# Minibinder variants against a cystatin domain-containing protein

The target was a cystatin domain-containing protein from Percomorphaceae.

Target sequence: MMGLRTLLLVSLFAALEPMLAAGSHRGRSMPGSPVNISREDRGLRRAVLAAAQFFNNQSNDAFLFKPSAVLGAQRQIIKGIRYFVDLEISRTVCRKRDDNNSNLSSCDLQPAGRLQQTIQCHTEVWVISWQNATRTQVFHCRA

Starting binder: NDEKDLKKPQKYLDKQRKKVEKLSKDKGSKKYKDALEDLMELQEVYEVWKRQYEIKKAAEQQQQ

Here is the predicted structure of the unmutated complex.
Amino acid sequence: MMGLRTLLLVSLFAALEPMLAAGSHRGRSMPGSPVNISREDRGLRRAVLAAAQFFNNQSNDAFLFKPSAVLGAQRQIIKGIRYFVDLEISRTVCRKRDDNNSNLSSCDLQPAGRLQQTIQCHTEVWVISWQNATRTQVFHCRA
Amino acid sequence: NDEKDLKKPQKYLDKQRKKVEKLSKDKGSKKYKDALEDLMELQEVYEVWKRQYEIKKAAEQQQQ
Repeated sequence: MMGLRTLLLVSLFAALEPMLAAGSHRGRSMPGSPVNISREDRGLRRAVLAAAQFFNNQSNDAFLFKPSAVLGAQRQIIKGIRYFVDLEISRTVCRKRDDNNSNLSSCDLQPAGRLQQTIQCHTEVWVISWQNATRTQVFHCRA
Repeated sequence: NDEKDLKKPQKYLDKQRKKVEKLSKDKGSKKYKDALEDLMELQEVYEVWKRQYEIKKAAEQQQQ
């Protein structure tokens, strides 16, 4: 009973396979194409913090920066999750020398004044959970 | 190759499932909810990766 139904379903999909194989010009989206995600996505929040930590490791500033706004975000599933993020990072009151870069969420932003600075950046972060790896592959900012 | 590469995330998924099972004694806890979200995310990554592999394999057989 189940085998007969399975054979019929396989035959129907077999008739469609030539269309898929020949249809590279149809432009079918591959599984794992980039998609827009909520700014509240939990994985995104972790990824943007990791990108800010990457920035702080490269920076010669006296203070740590942290994410202050997400302007837009996508994720792509490609042997892990790659996040594509346009964001703002802002100087905090935490001194780079005194505070732990791994605890940025506890750092208050600089108040309005001469120490306030916000930088617009683009970052691409690849998260590979089974390797315990987070790799900031692209990070660049506008002046 | 891609088929061998899928075994690594499978092992990690099994570990994450066991973690969720242990935490399921307190399903209201933040630890449980976070672990469950992590499991669901890992499961999605595995399923999409497997699907990408199947499509790639089928395309290679079509060219041969």

All structures and outcomes here were predicted by computation, and none was measured.

## Helix 2 and the target's R42 and S129

The first variant carried D38V. Binder D38, in helix 2, had formed salt bridges with target R42 and R46. After the mutation, predicted affinity was about level with the starting design, which remained the running best. The valine lay against target S129 and W130, so new packing may have offset the lost charge pairs.

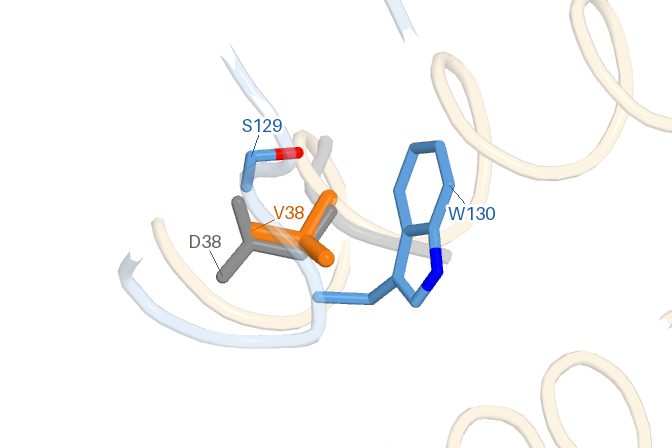
D38V beside target S129 and W130, with the old side chain in gray, the new one in orange and target residues in blue. In every panel, a dashed line is a polar contact in that particular model; only those that persist from model to model count as bonds in the text.

In K8R/Y12W/E41Q, binder K8 had grazed target W130, binder Y12 had rested on target S129 and W130, and binder E41 had touched target I81 near the like-charged D41. The modelled complex bound less tightly than the running best. Binder R8 made no lasting contact, W12 kept only target W130, and Q41 added a hydrogen bond to target S129. Binder P9 and W49 both came off target W130, a possible reason for the decline.

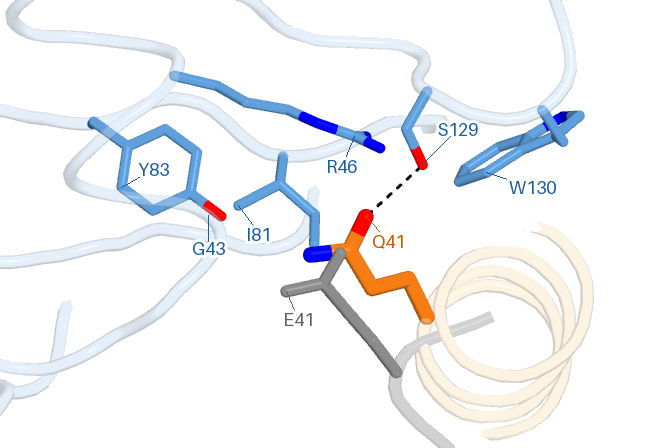
E41Q with target R46, I81, Y83 and S129.

## Both helices around the target's K79 and W130

E3D/L42Y/W49F changed binder E3, which had no stable partner, L42, which brushed target S129, and W49, which lay against target K79 and W130. When these mutations were introduced, predicted binding improved, and the variant became the running best. The pose shifted: binder D3 paired with target K79, Y42 settled against target S129 and W130, and F49 kept the tryptophan's partners. The added charge pair and packing plausibly helped, though no mutation was tested alone.

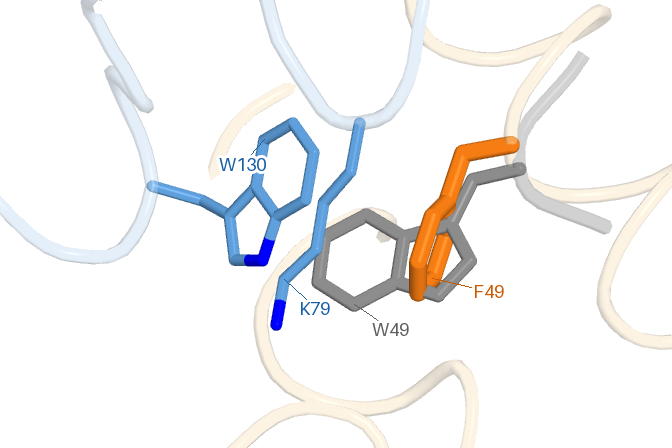
W49F with target K79 and W130.

P9D/D38Y/Q62Y altered binder P9, which sat on target W130, D38, which paired with target R42, and Q62, which had no regular contact. The change was predicted to hurt binding badly, and the binder could not be placed reliably. Putting a charge against the indole ring while removing a salt bridge may have been responsible.

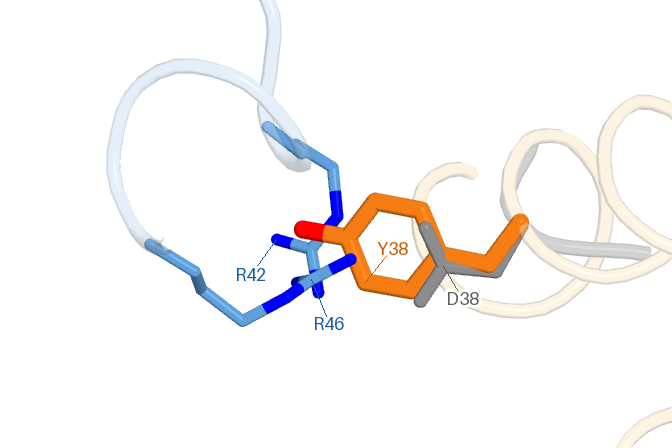
D38Y laid onto the earlier design's pose, with target R42 and R46.

In K8I/V45F/F49H, binder K8 had skimmed target W130, V45 had nestled among target I77, G80, I81 and W130, and F49 had leaned on target K79 and W130. The variant was expected to bind far more weakly than the running best, and its pose was uncertain. Phenylalanine may have crowded the valine's site, and histidine offered less nonpolar surface at position 49.

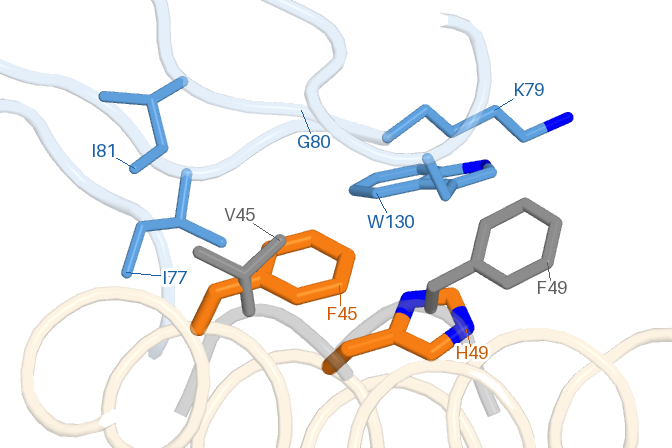
V45F and F49H with target I77, K79, G80, I81 and W130.

## Along helix 2

I55E replaced a binder isoleucine that had touched target M30 and P31 at the start but had no persistent contact in the running best. After the mutation, computed affinity was about the same, and I55 was kept. The glutamate found no partner either, suggesting that this position now lay outside the interface.

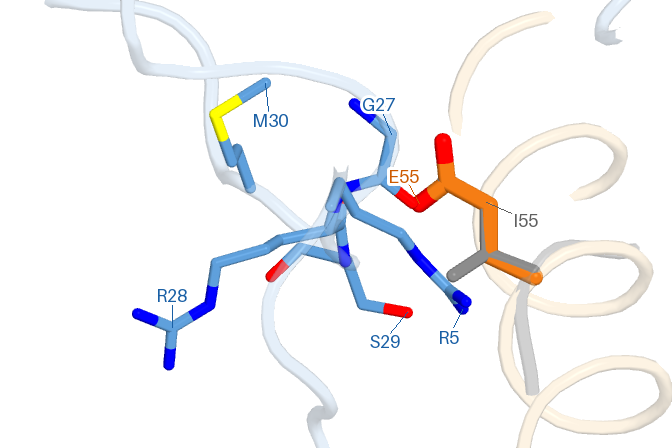
I55E with target R28, S29 and M30.

D38N/E41P/E44D changed a row of binder acids. D38 had paired with target R42, and E41 and E44 with target R75. Binder E41 had also touched target I81, while E44 had touched target I77 and the S29 backbone. The predicted complex bound far less tightly than the running best. The binder took a different pose, with N38 just reaching target R135, P41 on target F54, T136 and Q137, and D44 on target F139 and H140. A mid-helix proline and the loss of charges probably undermined the original fit.

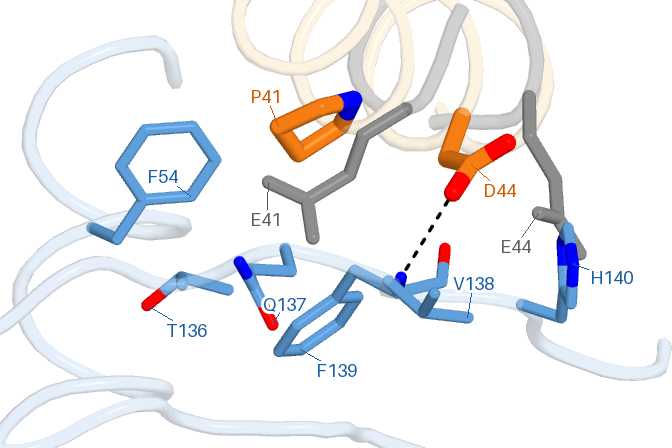
E44D and E41P with target F54, T136, Q137, F139 and H140.

## The target's W130 and the neighbouring I77–I81 stretch

P9A replaced the helix 1 proline that rested on target W130. When it was introduced alone into this running best, predicted binding was greatly weakened. No dependable pose emerged, so there were no new contacts to explain the size of the loss.

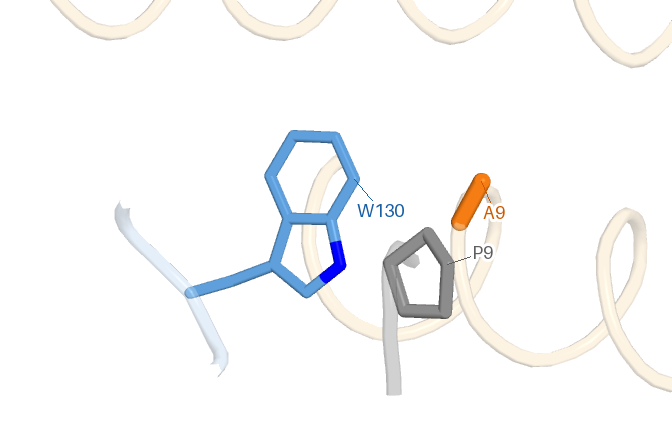
P9A with target W130.

V45E put an acid where the binder's valine had touched target I77, G80, I81 and W130. The change helped computed binding and was carried into the running best. The glutamate gave up target I77, kept the other contacts and hydrogen-bonded to target S129, including its backbone. Elsewhere, binder E41 gained a salt bridge to target R46. The glutamate's methylene groups probably preserved much of the packing while its carboxylate reached polar groups that valine could not use.

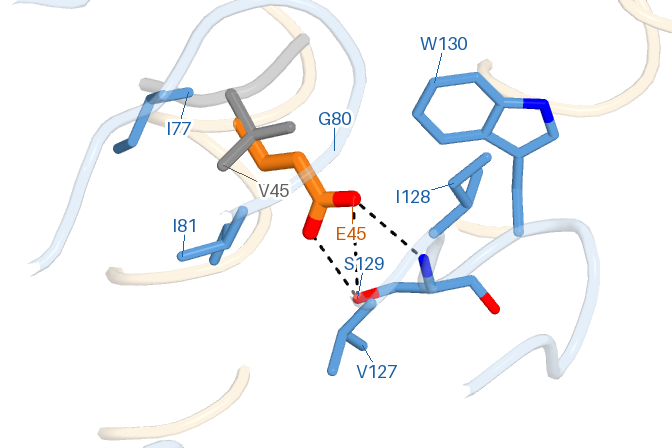
V45E with target I77, G80, I81, S129 and W130.

D34S/E45D/F49L changed binder D34, paired with target R42, E45, bonded to target S129, and F49, lying on target K79 and W130. The variant was expected to show much weaker binding than the running best, and it had no well-defined placement. Aspartate may have been too short to reach target S129, but a salt bridge and an aromatic ring were removed with it.

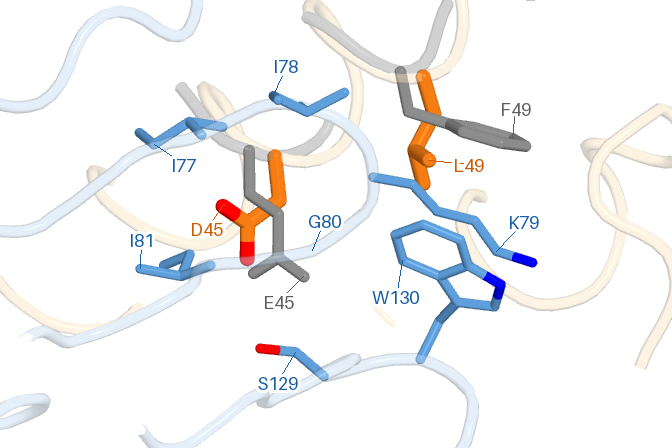
E45D and F49L laid onto the earlier design's pose, with target K79, G80, S129 and W130.

In P9L/E44W/E45N, binder P9 had touched target W130, E44 had engaged target R75 and I77, and E45 had held target S129. After these mutations, the binder lost predicted affinity relative to the running best. In a shifted pose, binder L9 still met target W130, W44 lay on target M30 and I77, and N45 bonded to the backbone of target I78 and G80. These contacts apparently did not repay the links that positions 44 and 45 had lost to target R75 and S129.

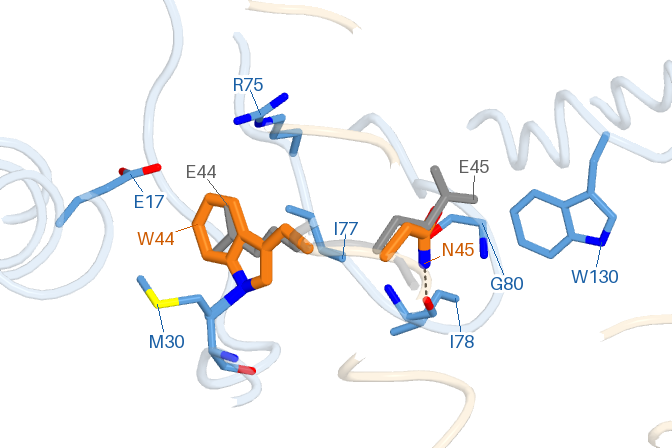
E45N and E44W with target M30, R75, I77, I78, G80 and W130.

K8S shortened a binder lysine that only grazed target W130. The modelled complex bound about as tightly as the running best, which kept K8. Serine made the same glancing contact, so this side chain probably contributed little.

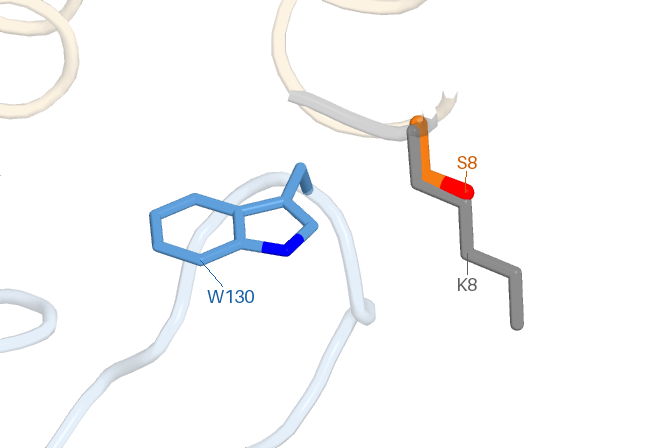
K8S with target W130.

P9A/V48A/A58K altered binder P9, on target W130, V48, on target I77 and I78, and A58, which had no consistent partner. With these mutations, predicted binding improved, and the variant became the running best. Binder A9 stayed on target W130, A48 kept only target I77, and K58 remained free. Binder D5 gained a salt bridge to target K79 and hydrogen bonds to target W130, while binder Y42 left that tryptophan. Smaller side chains may have let helix 1 settle differently. Since P9A alone had fared very poorly, its effect seemed to depend on the accompanying mutations or on E45, acquired in between.

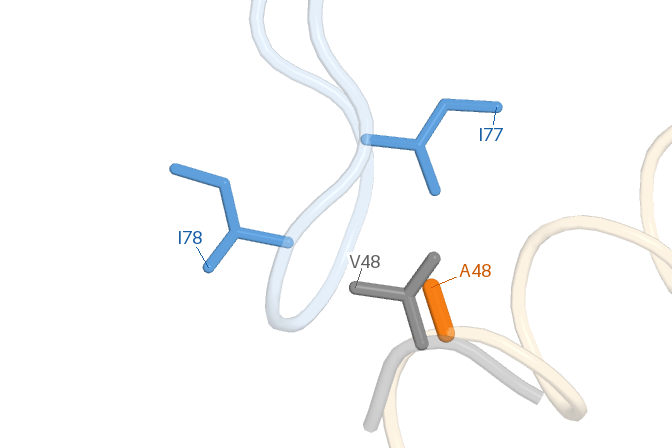
V48A with target I77 and I78.

## The target's arginines

D34Q/D38Y/E44I replaced binder D34, paired with target R42, D38, paired with target R42 and R46, and E44, paired with target R75. The change was computed to hurt binding severely. Binder Q34 had no lasting contact, Y38 lay against target R42 and R46, and I44 touched target I77. Packing apparently could not replace so many salt bridges at once, although D38V alone had been tolerated in the starting design.

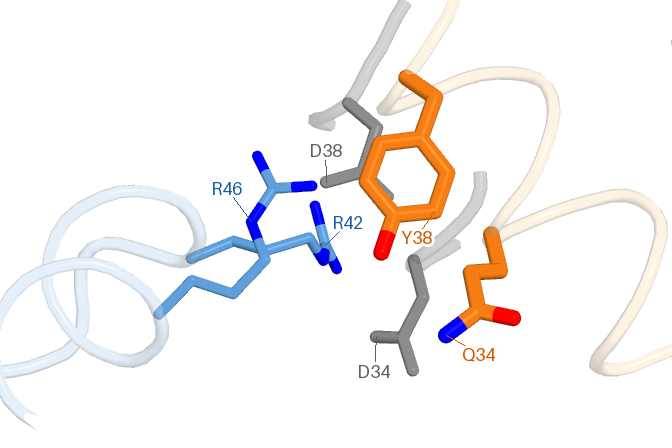
D38Y and D34Q with target R42 and R46.

## Side chains facing the target's W130

A9V enlarged the binder alanine that sat against target W130. The variant was expected to bind far more weakly than the running best. Valine still touched the tryptophan, but binder D5 lost its hydrogen bonds to target W130 and Q131. In this background, the branched side chain probably held helix 1 out of position for those bonds.

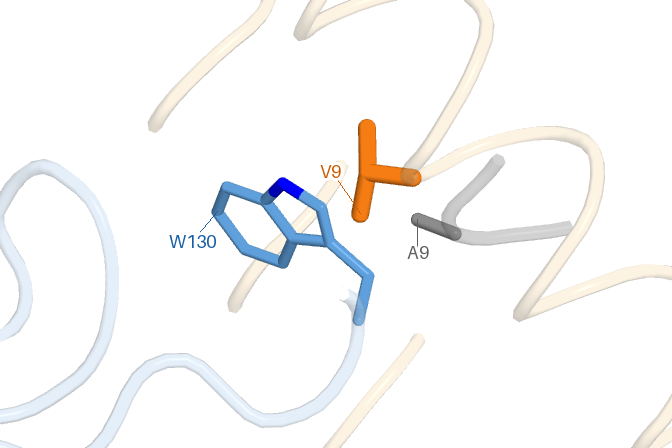
A9V with target W130.

In E44K/E45R/F49L, binder E44 had paired with target R75, E45 had bonded to target S129, and F49 had covered target K79 and W130. After the mutations, predicted affinity fell far below that of the running best, and no trustworthy pose was found. Reversing both charges near the target's arginines likely caused repulsion, and losing the ring may have added to the cost.

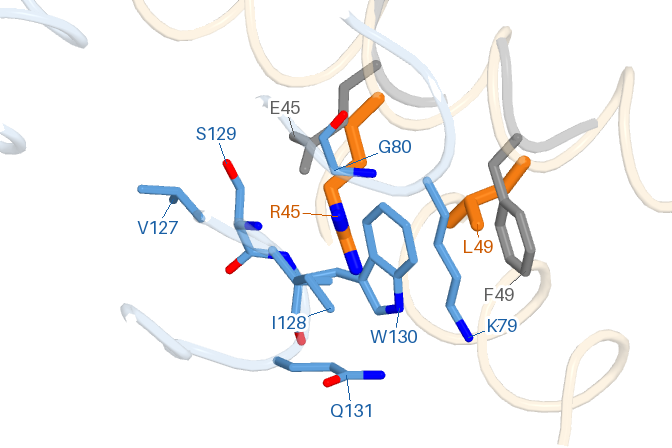
E45R and F49L laid onto the earlier design's pose, with target K79, G80, S129 and W130.

F49I changed only the binder phenylalanine lying on target K79 and W130. The modelled complex bound much less tightly than the running best. Isoleucine reached the same residues, but binder D5 lost its packing and backbone hydrogen bond with target W130, and binder E41 lost its salt bridge to target R75. A flat ring may have set the spacing of the interface in a way that a branched aliphatic chain could not.

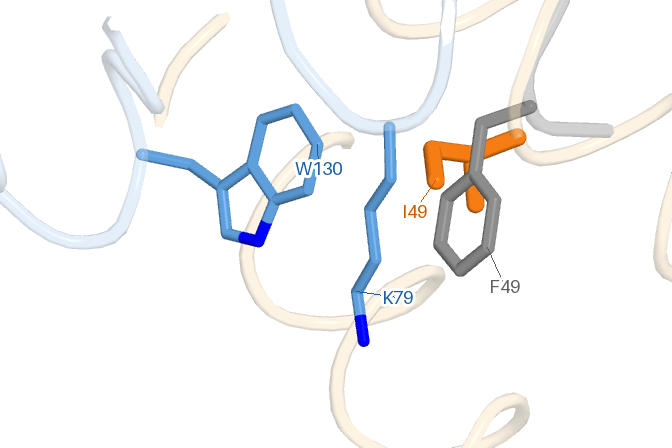
F49I with target K79 and W130.

## The whole interface

The best design overall was the P9A/V48A/A58K variant, which also carried E3D/L42Y/W49F and V45E. It was predicted to bind far better than the starting design, with a confidently modelled interface.

Final binder: NDDKDLKKAQKYLDKQRKKVEKLSKDKGSKKYKDALEDLMEYQEEYEAFKRQYEIKKKAEQQQQ

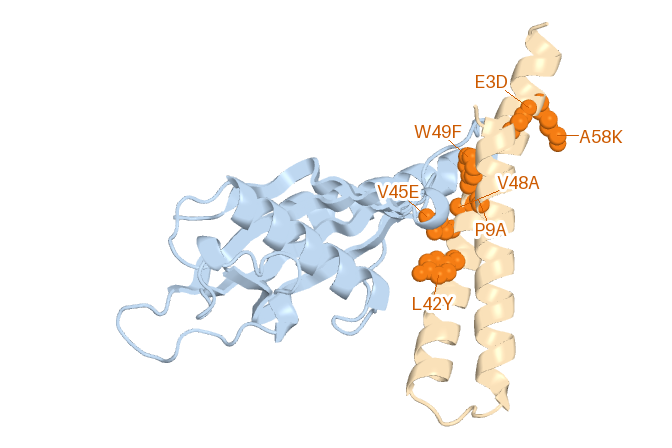
The final complex, with the target in pale blue, the binder in pale orange and side chains that differ from the start as orange spheres.

The predictions favored an acidic face on helix 2, with binder D34, D38, E41 and E44 meeting target R42, R46 and R75. At binder position 45 they favored glutamate, long enough to pack beside target G80, I81 and W130 while hydrogen-bonding to target S129. This was the only gain traced to a single mutation.

Around target W130, they favored a hydrophobic aromatic ring at binder position 49 and, in the final background, alanine over valine at position 9. That arrangement went with binder D5 bonding to target K79, W130 and Q131, while binder Y12 and Y42 covered target S129. Binder positions 8 and 55 tolerated the single mutations tried.

The predictions argued against valine at binder position 9, isoleucine at 49 and removing several acids together. Proline within helix 2, positive charges at 44 and 45, phenylalanine, aspartate or asparagine at 45, and leucine or histidine at 49 also appeared unfavorable, though each was tested only alongside other mutations.